# Swapping residues in a nanobody against ZapA

The target was the bacterial cell division protein ZapA, possibly just one domain of it.

Target sequence: MKTKVSLTINAKRYDIDVEEDFAHFLTEQMKHDFAFEGNNDLKLLLQAYVRKSLTLYEQEKQMNGLIDRLKNL

Starting nanobody, with both chains numbered sequentially rather than by an antibody scheme: EVQLVESGGGLVQPGGSLRLSCAASGFTISSAIMSWVRQAPGKGLEWIGRILSDGDTAYNPSLKSLVTISRDNSKNTLYLQMNSLRAEDTATYYCARTFFTIIGDDNPVRGLVYWGQGTTVTVSS

A model of the two together, with the target as the first chain:
Amino acid sequence: MKTKVSLTINAKRYDIDVEEDFAHFLTEQMKHDFAFEGNNDLKLLLQAYVRKSLTLYEQEKQMNGLIDRLKNL
Amino acid sequence: EVQLVESGGGLVQPGGSLRLSCAASGFTISSAIMSWVRQAPGKGLEWIGRILSDGDTAYNPSLKSLVTISRDNSKNTLYLQMNSLRAEDTATYYCARTFFTIIGDDNPVRGLVYWGQGTTVTVSS
């Protein structure tokens, strides 16, 4: 199944077909990072990208820390 | 583990037809967004088309009359039917999976996450 997710950037609406299992998660993330029902400028999009990249970086550090502890058991 | 394995490539004469297969494992293709992409020698990646989980298809306008994407959900296999082949269709053909596609995207290749190894098609006399 698929779901359509939409976001307006620089006054242009973008529609995305998303796999159903991912769509709900993506929508909730977009509501946190964007004016989901409003207009978003390119700086806001850049800020959202950097925030998600930081989250990924921190998760990677946490995972590597767990792997290191398991190696020492 | 997600795997995509293309097959069915080979040598074909101009004007001929060929059906490529992509056997998927590690996920169910009936729930996925699947694409075909090709790369001619010395060229960049060219998107051929995609099929959505509901079976809806879209194609590169320059190739639309020559190709048909289908699948067999019971075999978890994606197909690319190619007709009226020309020398310029010589390429390595890949199947790929994504989790999303932006409607109207001129180069949806950027969103493809899992790729097969490719199967080579040579169109020559």

All structures and binding effects described here were predicted by computation, not measured.

## 1. S53T/I103P

The first mutant made two swaps in the starting design. Binder S53, in CDR2, had rested against target M1 and hydrogen-bonded to the backbone of M1 and K2. Binder I103, in CDR3, had lain against target D15 and D17, sharing a backbone hydrogen bond with D15. According to the structural model, S53T/I103P greatly decreased binding.

The mutant could not be placed reliably on the target. Proline lacks an amide hydrogen and may have disrupted the backbone pairing, but the swaps were not separated. The starting design remained the parent, the best so far and the basis for the next mutant.

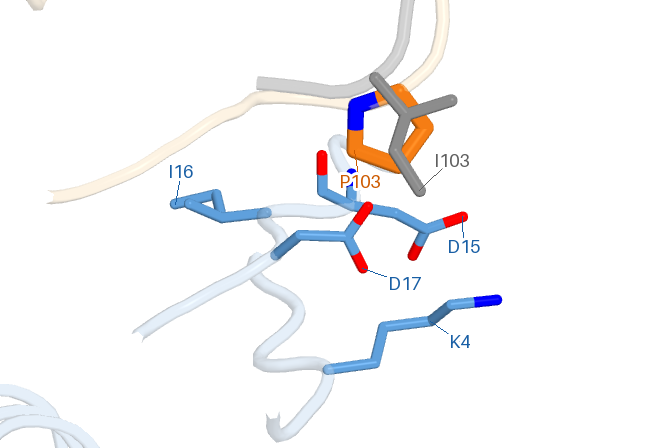
I103P laid onto the parent's pose near target D15, I16 and D17, with the old side chain gray, the new one orange and target residues blue. The close-ups each come from a single predicted structure, whose polar contacts are dashed; the text follows the consensus of the predictions, so the two can differ.

## 2. F100L

Binder F100, in CDR3, had pressed against I16 and V18, hydrophobic residues on a target strand. In the prediction, F100L seemed unfavorable to binding when placed in the parent.

No trustworthy bound arrangement emerged. Leucine is also hydrophobic, but it may have covered this patch less fully than the broad aromatic ring. F100 stayed.

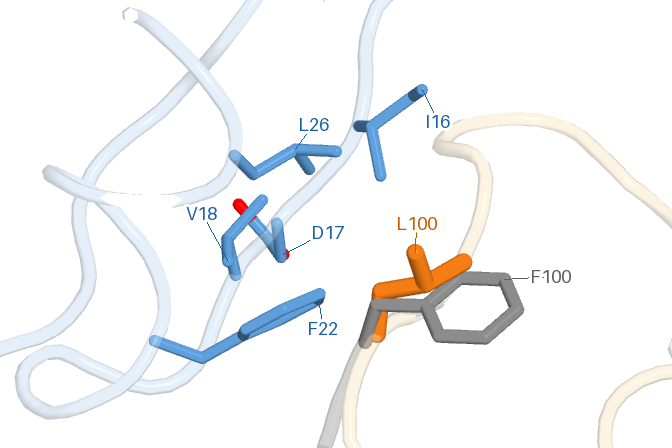
F100L with target I16, D17, V18, F22 and L26.

## 3. F99L/I103P

Binder F99, in CDR3, had leaned on target E19 and paired with its backbone, much as binder I103 did with target D15. Predicted engagement of the target by the F99L/I103P mutant waned sharply.

The model settled on no dependable complex. Both mutants carrying I103P had now fallen far, which cast suspicion on the proline without isolating its effect. Neither swap was kept.

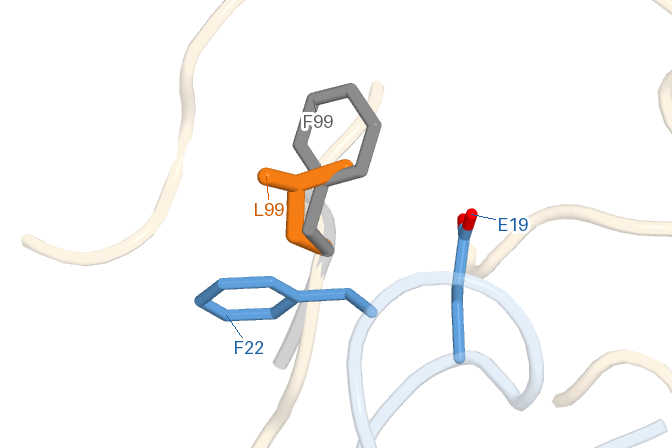
F99L laid onto the parent's pose beside target E19 and F22.

## 4. I102T

Binder I102, in CDR3, had made a hydrophobic contact with target I16. In the I102T mutant, predicted recognition of the target was far poorer than in the parent.

Its position on the target was too uncertain to reveal contacts. Threonine branches like isoleucine but is shorter and carries a hydroxyl, so it was probably a poor neighbor for a nonpolar side chain. I102 was retained.

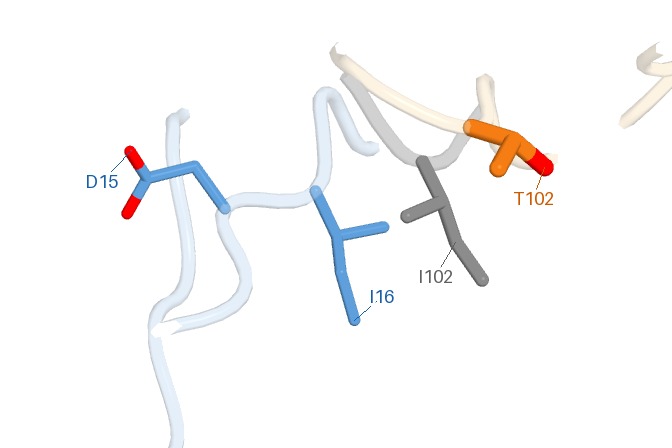
I102T laid onto the parent's pose beside target D15 and I16.

## 5. I103R

Binder I103 had set a hydrocarbon side chain against the acidic target residues D15 and D17. According to the structural model, I103R increased binding.

R103 kept those contacts and the backbone bond to target D15, added a salt bridge to D17, and reached K4. Its positive charge also came near target K2 and K4, but pairing with the aspartate apparently outweighed any repulsion from these lysines. This mutant became the parent.

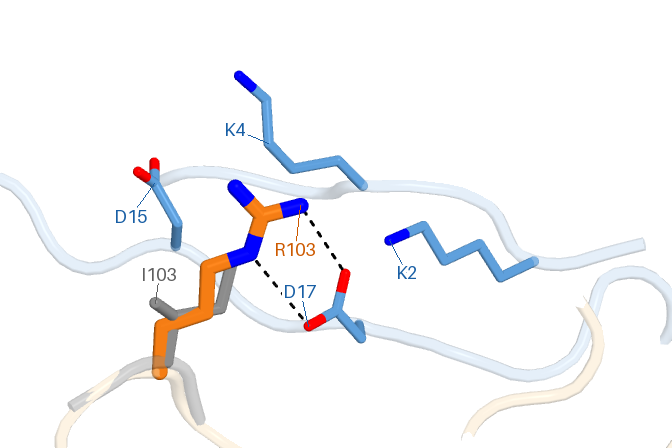
I103R among target K2, K4, D15 and D17.

## 6. F99L

Binder F99 had both lain against target E19 and hydrogen-bonded to its backbone. Placed alone in the new parent, F99L appeared unfavorable to modelled binding.

L99 preserved the backbone bond but lost the close packing, suggesting that the ring supplied useful surface against the glutamate. The swap was dropped. The loss was milder than with F99L/I103P, consistent with an added cost from proline, although the parents differed.

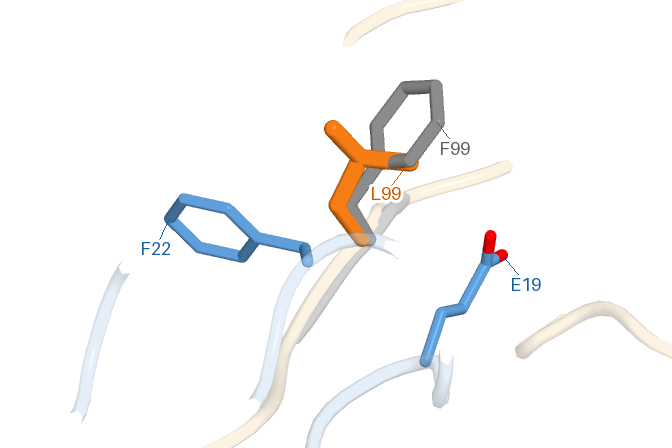
F99L beside target E19 and F22.

## 7. S31H/F100M

Binder S31, in CDR1, had only grazed target E19, while binder F100 had covered target I16 and V18. Computed engagement of the target by the S31H/F100M mutant waned.

H31 brushed target E19, E20 and D21, and M100 still met I16 and V18. Elsewhere, binder A32 gained contact with target E19, and binder I33 with target D17. However, binder D54 lost its packing and salt bridge with target K2, and binder I102 left target I16. Those losses may have outweighed the gains, though neither swap could be blamed alone. The parent stood.

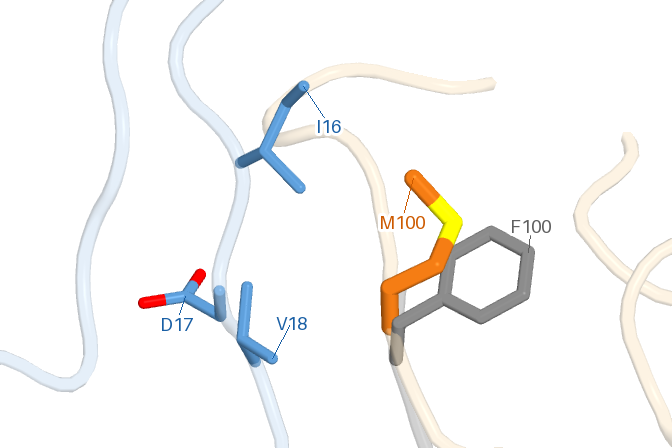
F100M with target I16, D17 and V18.

## 8. L52R

Binder L52, in CDR2, had sat against target K2 and D17. In the L52R mutant, recognition of the target was predicted to be much poorer than in the parent.

No reliable complex was obtained. Arginine could in principle have paired with target D17, but it may instead have crowded a spot already near the positive charges of target K2 and binder R103. L52 stayed.

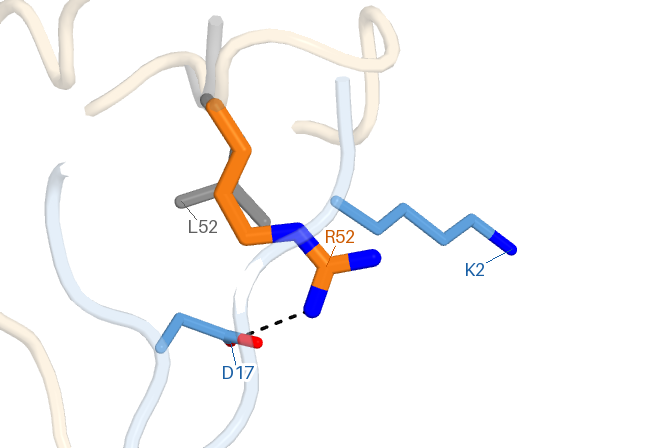
L52R beside target K2 and D17.

## 9. R103N

Binder R103 had touched target K4, D15 and D17, with a backbone bond to D15 and a salt bridge to D17. The structural model indicated that R103N greatly decreased binding.

The mutant's contacts could not be assigned with confidence. Asparagine is polar but short and neutral, so it probably gave up both the reach and the charge pairing of arginine. R103 was kept.

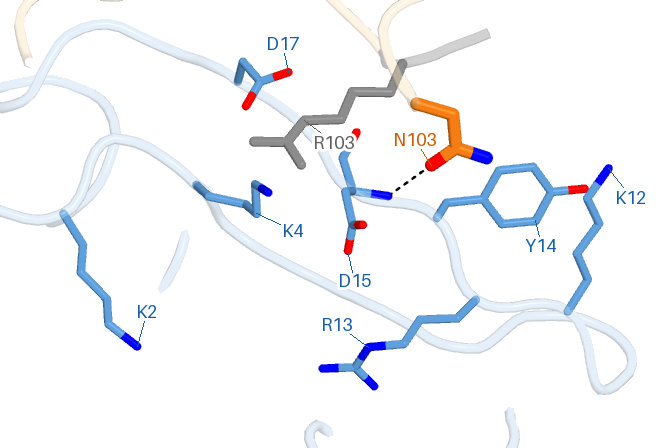
R103N with nearby target residues, including K2, K4, D15 and D17.

## 10. F99Y

This swap added a hydroxyl to binder F99, which had rested on target E19 and paired with its backbone. In the parent, F99Y seemed essentially inconsequential for predicted binding.

Y99 maintained both interactions and also reached F22 on a target helix, with no evident benefit. Taken with F99L, this suggested that an aromatic ring was the useful feature and that the hydroxyl was simply tolerated. The parent kept F99.

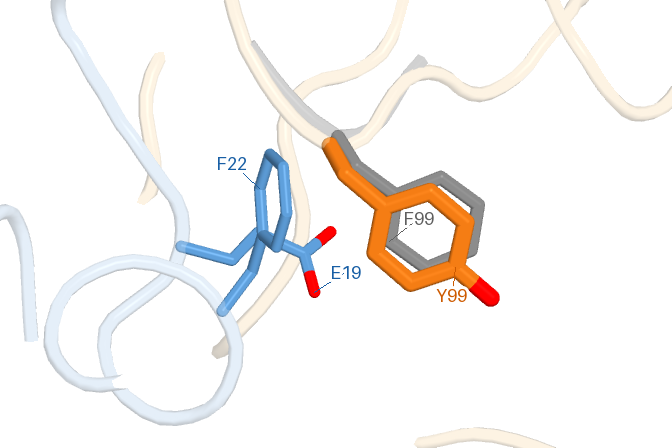
F99Y beside target E19 and F22.

## 11. I33F

In the parent, binder I33, in CDR1, had leaned only on target E19. Predicted engagement of the target by the I33F mutant intensified.

F33 spread across target K2, D17, V18 and E19, and its backbone made a hydrogen bond to E19, as I33 had in the starting design. Binder L52 lost contact with target D17, and the charge of binder R103 no longer lay close to target K2. The larger ring probably filled space that isoleucine had left open. This mutant, carrying I33F/I103R, became the parent.

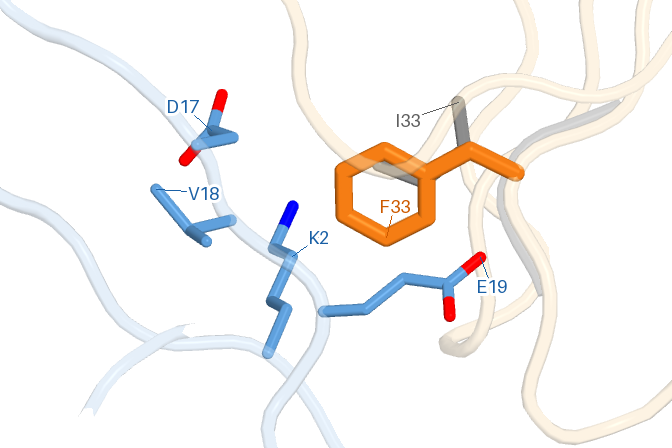
I33F with target K2, D17, V18 and E19.

## 12. I102Y

Binder I102 had nestled against target I16. In the I102Y mutant, modelled recognition of the target was far poorer than in the parent.

Y102 still touched I16, but its neighbor R103 lost its backbone bond to target D15 and drew away from target K4. The bulky ring may have displaced this stretch of CDR3, so that a contact preserved locally came with damage next door. With I102T, this pointed to a need for both nonpolar character and moderate size. I102 stayed.

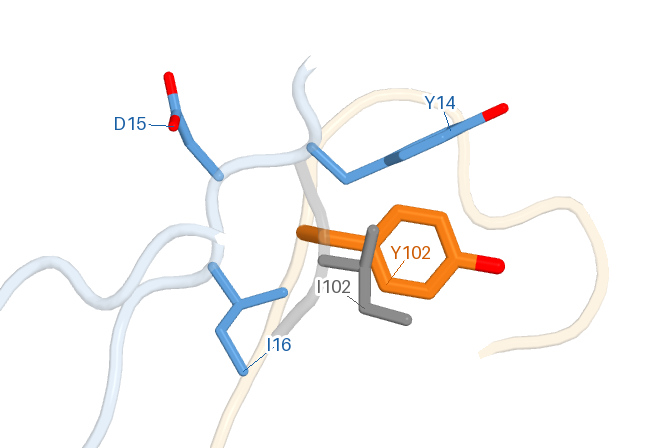
I102Y beside target Y14, D15 and I16.

## 13. T98S

Binder T98, in CDR3, had made only glancing contact with target E19. According to the structural model, T98S left binding about the same.

S98 skimmed E19 just as lightly. The methyl group that distinguishes threonine from serine apparently did little at the interface. The parent was unchanged.

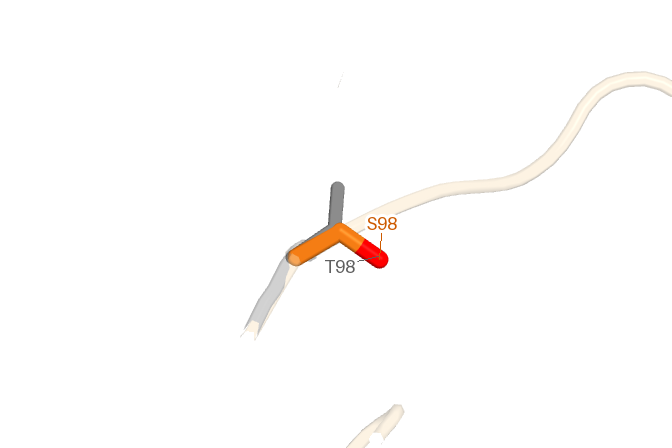
T98S, with no target residue close enough to be drawn.

## 14. D106P

Binder D106, further along CDR3, had no lasting contact with the target. Placed in the parent, D106P seemed to matter little for predicted binding.

P106 likewise made no steady contact. The loop apparently tolerated a lost charge and a more restricted backbone here, outside the stretch that paired with the target strand. The swap was not carried forward.

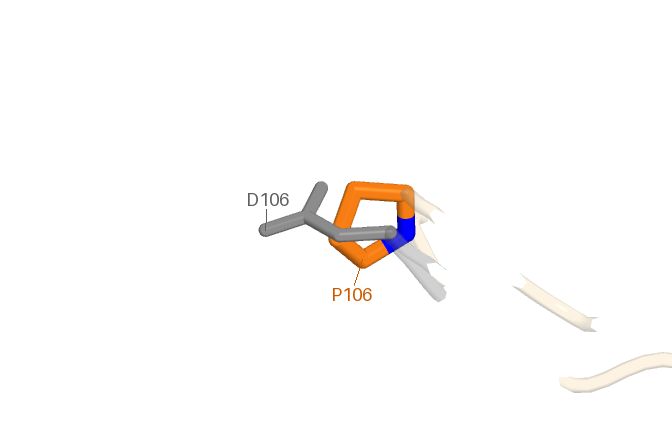
D106P, with no target residue near enough to be shown.

## 15. T98S/G111T

Binder T98 had lightly brushed target E19, and binder G111, also in CDR3, had made no persistent target contact. Computed engagement of the target by the T98S/G111T mutant intensified.

S98 still only grazed E19 and T111 gained no steady contact, although binder L52 again met target D17. These contacts did not readily explain the gain. Since T98S alone had been neutral, the benefit probably came from G111T or from the combination, perhaps because replacing a flexible glycine steadied the loop. Both swaps entered the parent.

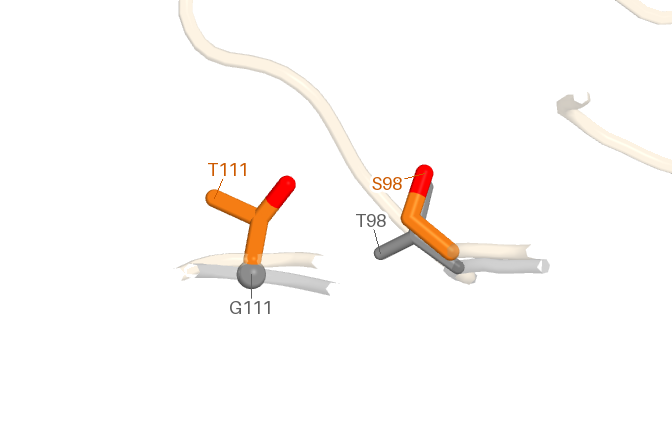
T98S/G111T, with no target residue close enough to be drawn.

## 16. F100W/R103K

Binder F100 had covered target I16 and V18, while binder R103 had lain along target K4, D15 and D17 and formed a salt bridge with D17. In the F100W/R103K mutant, expected recognition of the target was much poorer than in the parent.

W100 still met I16 and V18. K103 kept the backbone bond to target D15 and touched both aspartates, but lacked the salt bridge and the K4 contact. Binder F99 also lost its packing against target E19. Lysine may have failed to reproduce arginine's geometry, or tryptophan may have shifted the loop, and this mutant could not tell the two apart. Neither swap was kept.

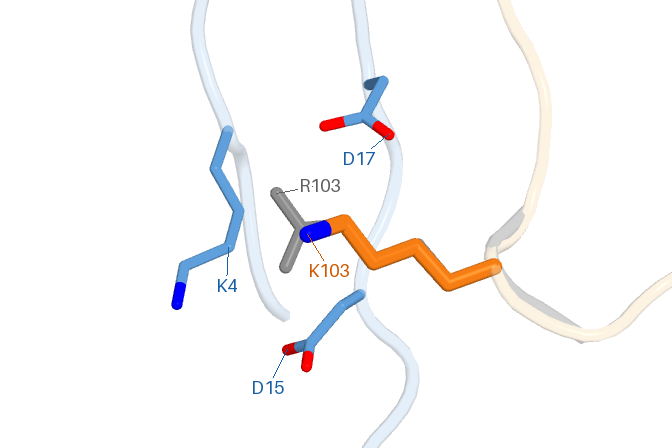
R103K beside target K4, D15 and D17.

## 17. F33R/F99V

Binder F33 had spanned target K2, D17, V18 and E19, and binder F99 had also pressed on E19, each making a hydrogen bond to it through the backbone. The structural model indicated that F33R/F99V greatly decreased binding.

No convincing placement on the target was found. Removing both rings probably stripped away much of the packing around E19, and arginine may have been repelled by target K2. The share due to each swap was unknown, and the parent stood.

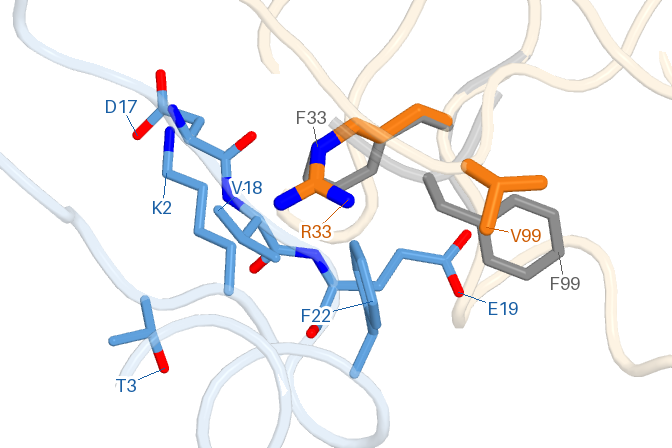
F33R/F99V laid onto the parent's pose near target K2, D17, V18, E19 and F22.

## 18. R103E

This swap reversed the charge of binder R103, which had paired with target D17, touched D15 and K4, and lain near K2. In the parent, R103E appeared strongly unfavorable to predicted binding.

E103 retained the contact and backbone bond with target D15, but set a negative charge beside it and lost D17 and K4. Binder I102 regained a contact with target I16 that the parent had lacked, without rescuing the mutant. The target's aspartates thus seemed to matter more to this position than its lysines did. R103 stayed.

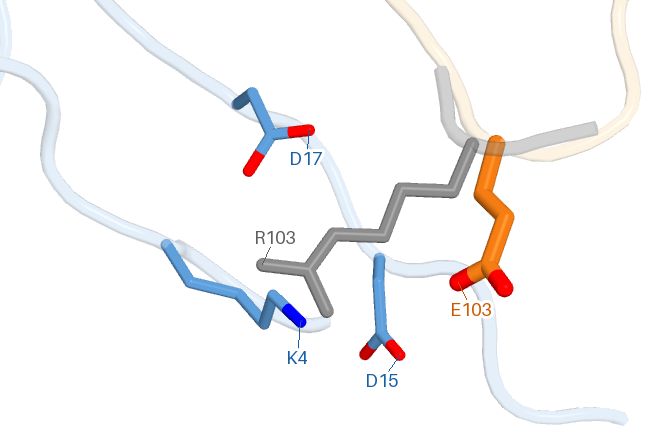
R103E beside target K4, D15 and D17.

## 19. F33T

The ring of binder F33 had stretched over target K2, D17, V18 and E19. Modelled engagement of the target by the F33T mutant waned steeply.

The bound arrangement was too uncertain to interpret. Small, polar threonine probably could not replace that broad contact, which fit with isoleucine also having ranked below phenylalanine. F33 was retained.

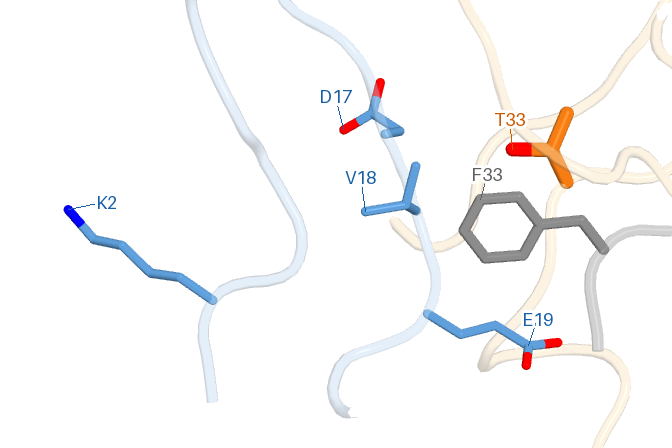
F33T with target K2, D17, V18 and E19.

## The best design and what ZapA favored

The best design in the series was mutant 15, which carried I33F/T98S/I103R/G111T relative to the start. Its predicted binding was far better than the starting design's, and its interface was modelled with moderate confidence.

Final sequence: EVQLVESGGGLVQPGGSLRLSCAASGFTISSAFMSWVRQAPGKGLEWIGRILSDGDTAYNPSLKSLVTISRDNSKNTLYLQMNSLRAEDTATYYCARSFFTIRGDDNPVRTLVYWGQGTTVTVSS

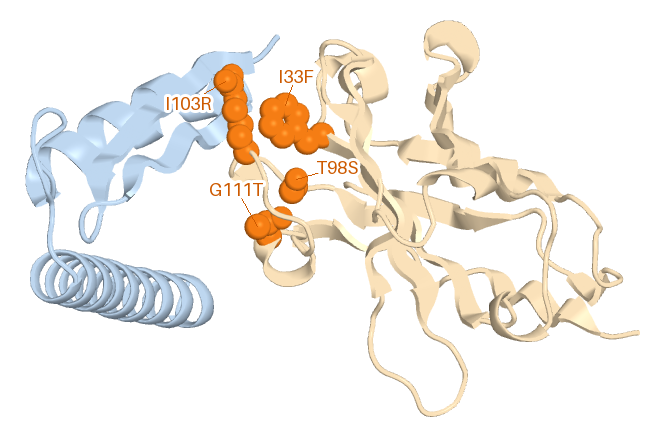
The whole final complex, with the target pale blue, the binder pale orange and side chains that differ from the start as orange spheres.

The predictions favored a CDR3 running alongside a target strand, with the backbones of binder F99, T101 and R103 hydrogen-bonded to those of target E19, D17 and D15, respectively. Around that pairing, binder D54, R97 and R103 formed salt bridges with target K2, E19 and D17, and binder S53 bonded to the backbone of target M1. Binder D54, R97 and T101 were never swapped, and S53 never alone, so their roles rested on the modelled contacts.

Among the binder's side chains, the predictions favored a broad phenylalanine ring at 33, phenylalanine or tyrosine at 99 against target E19, and phenylalanine at 100 over target I16 and V18. Arginine did best at 103, where it could reach target D17. Medium-sized hydrophobic residues were preferred at 52 and 102, even though I102's contact with target I16 did not persist in the final model. Binder S98 and T111 helped as a pair, for reasons the contacts left unclear.

The predictions disfavored trading the binder's rings for smaller side chains, putting arginine at 52, using threonine or tyrosine at 102, and replacing R103 with a short neutral or an acidic residue. Proline was tolerated at 106, but at 103, within the paired backbone, it appeared only in double mutants with much weaker predicted binding.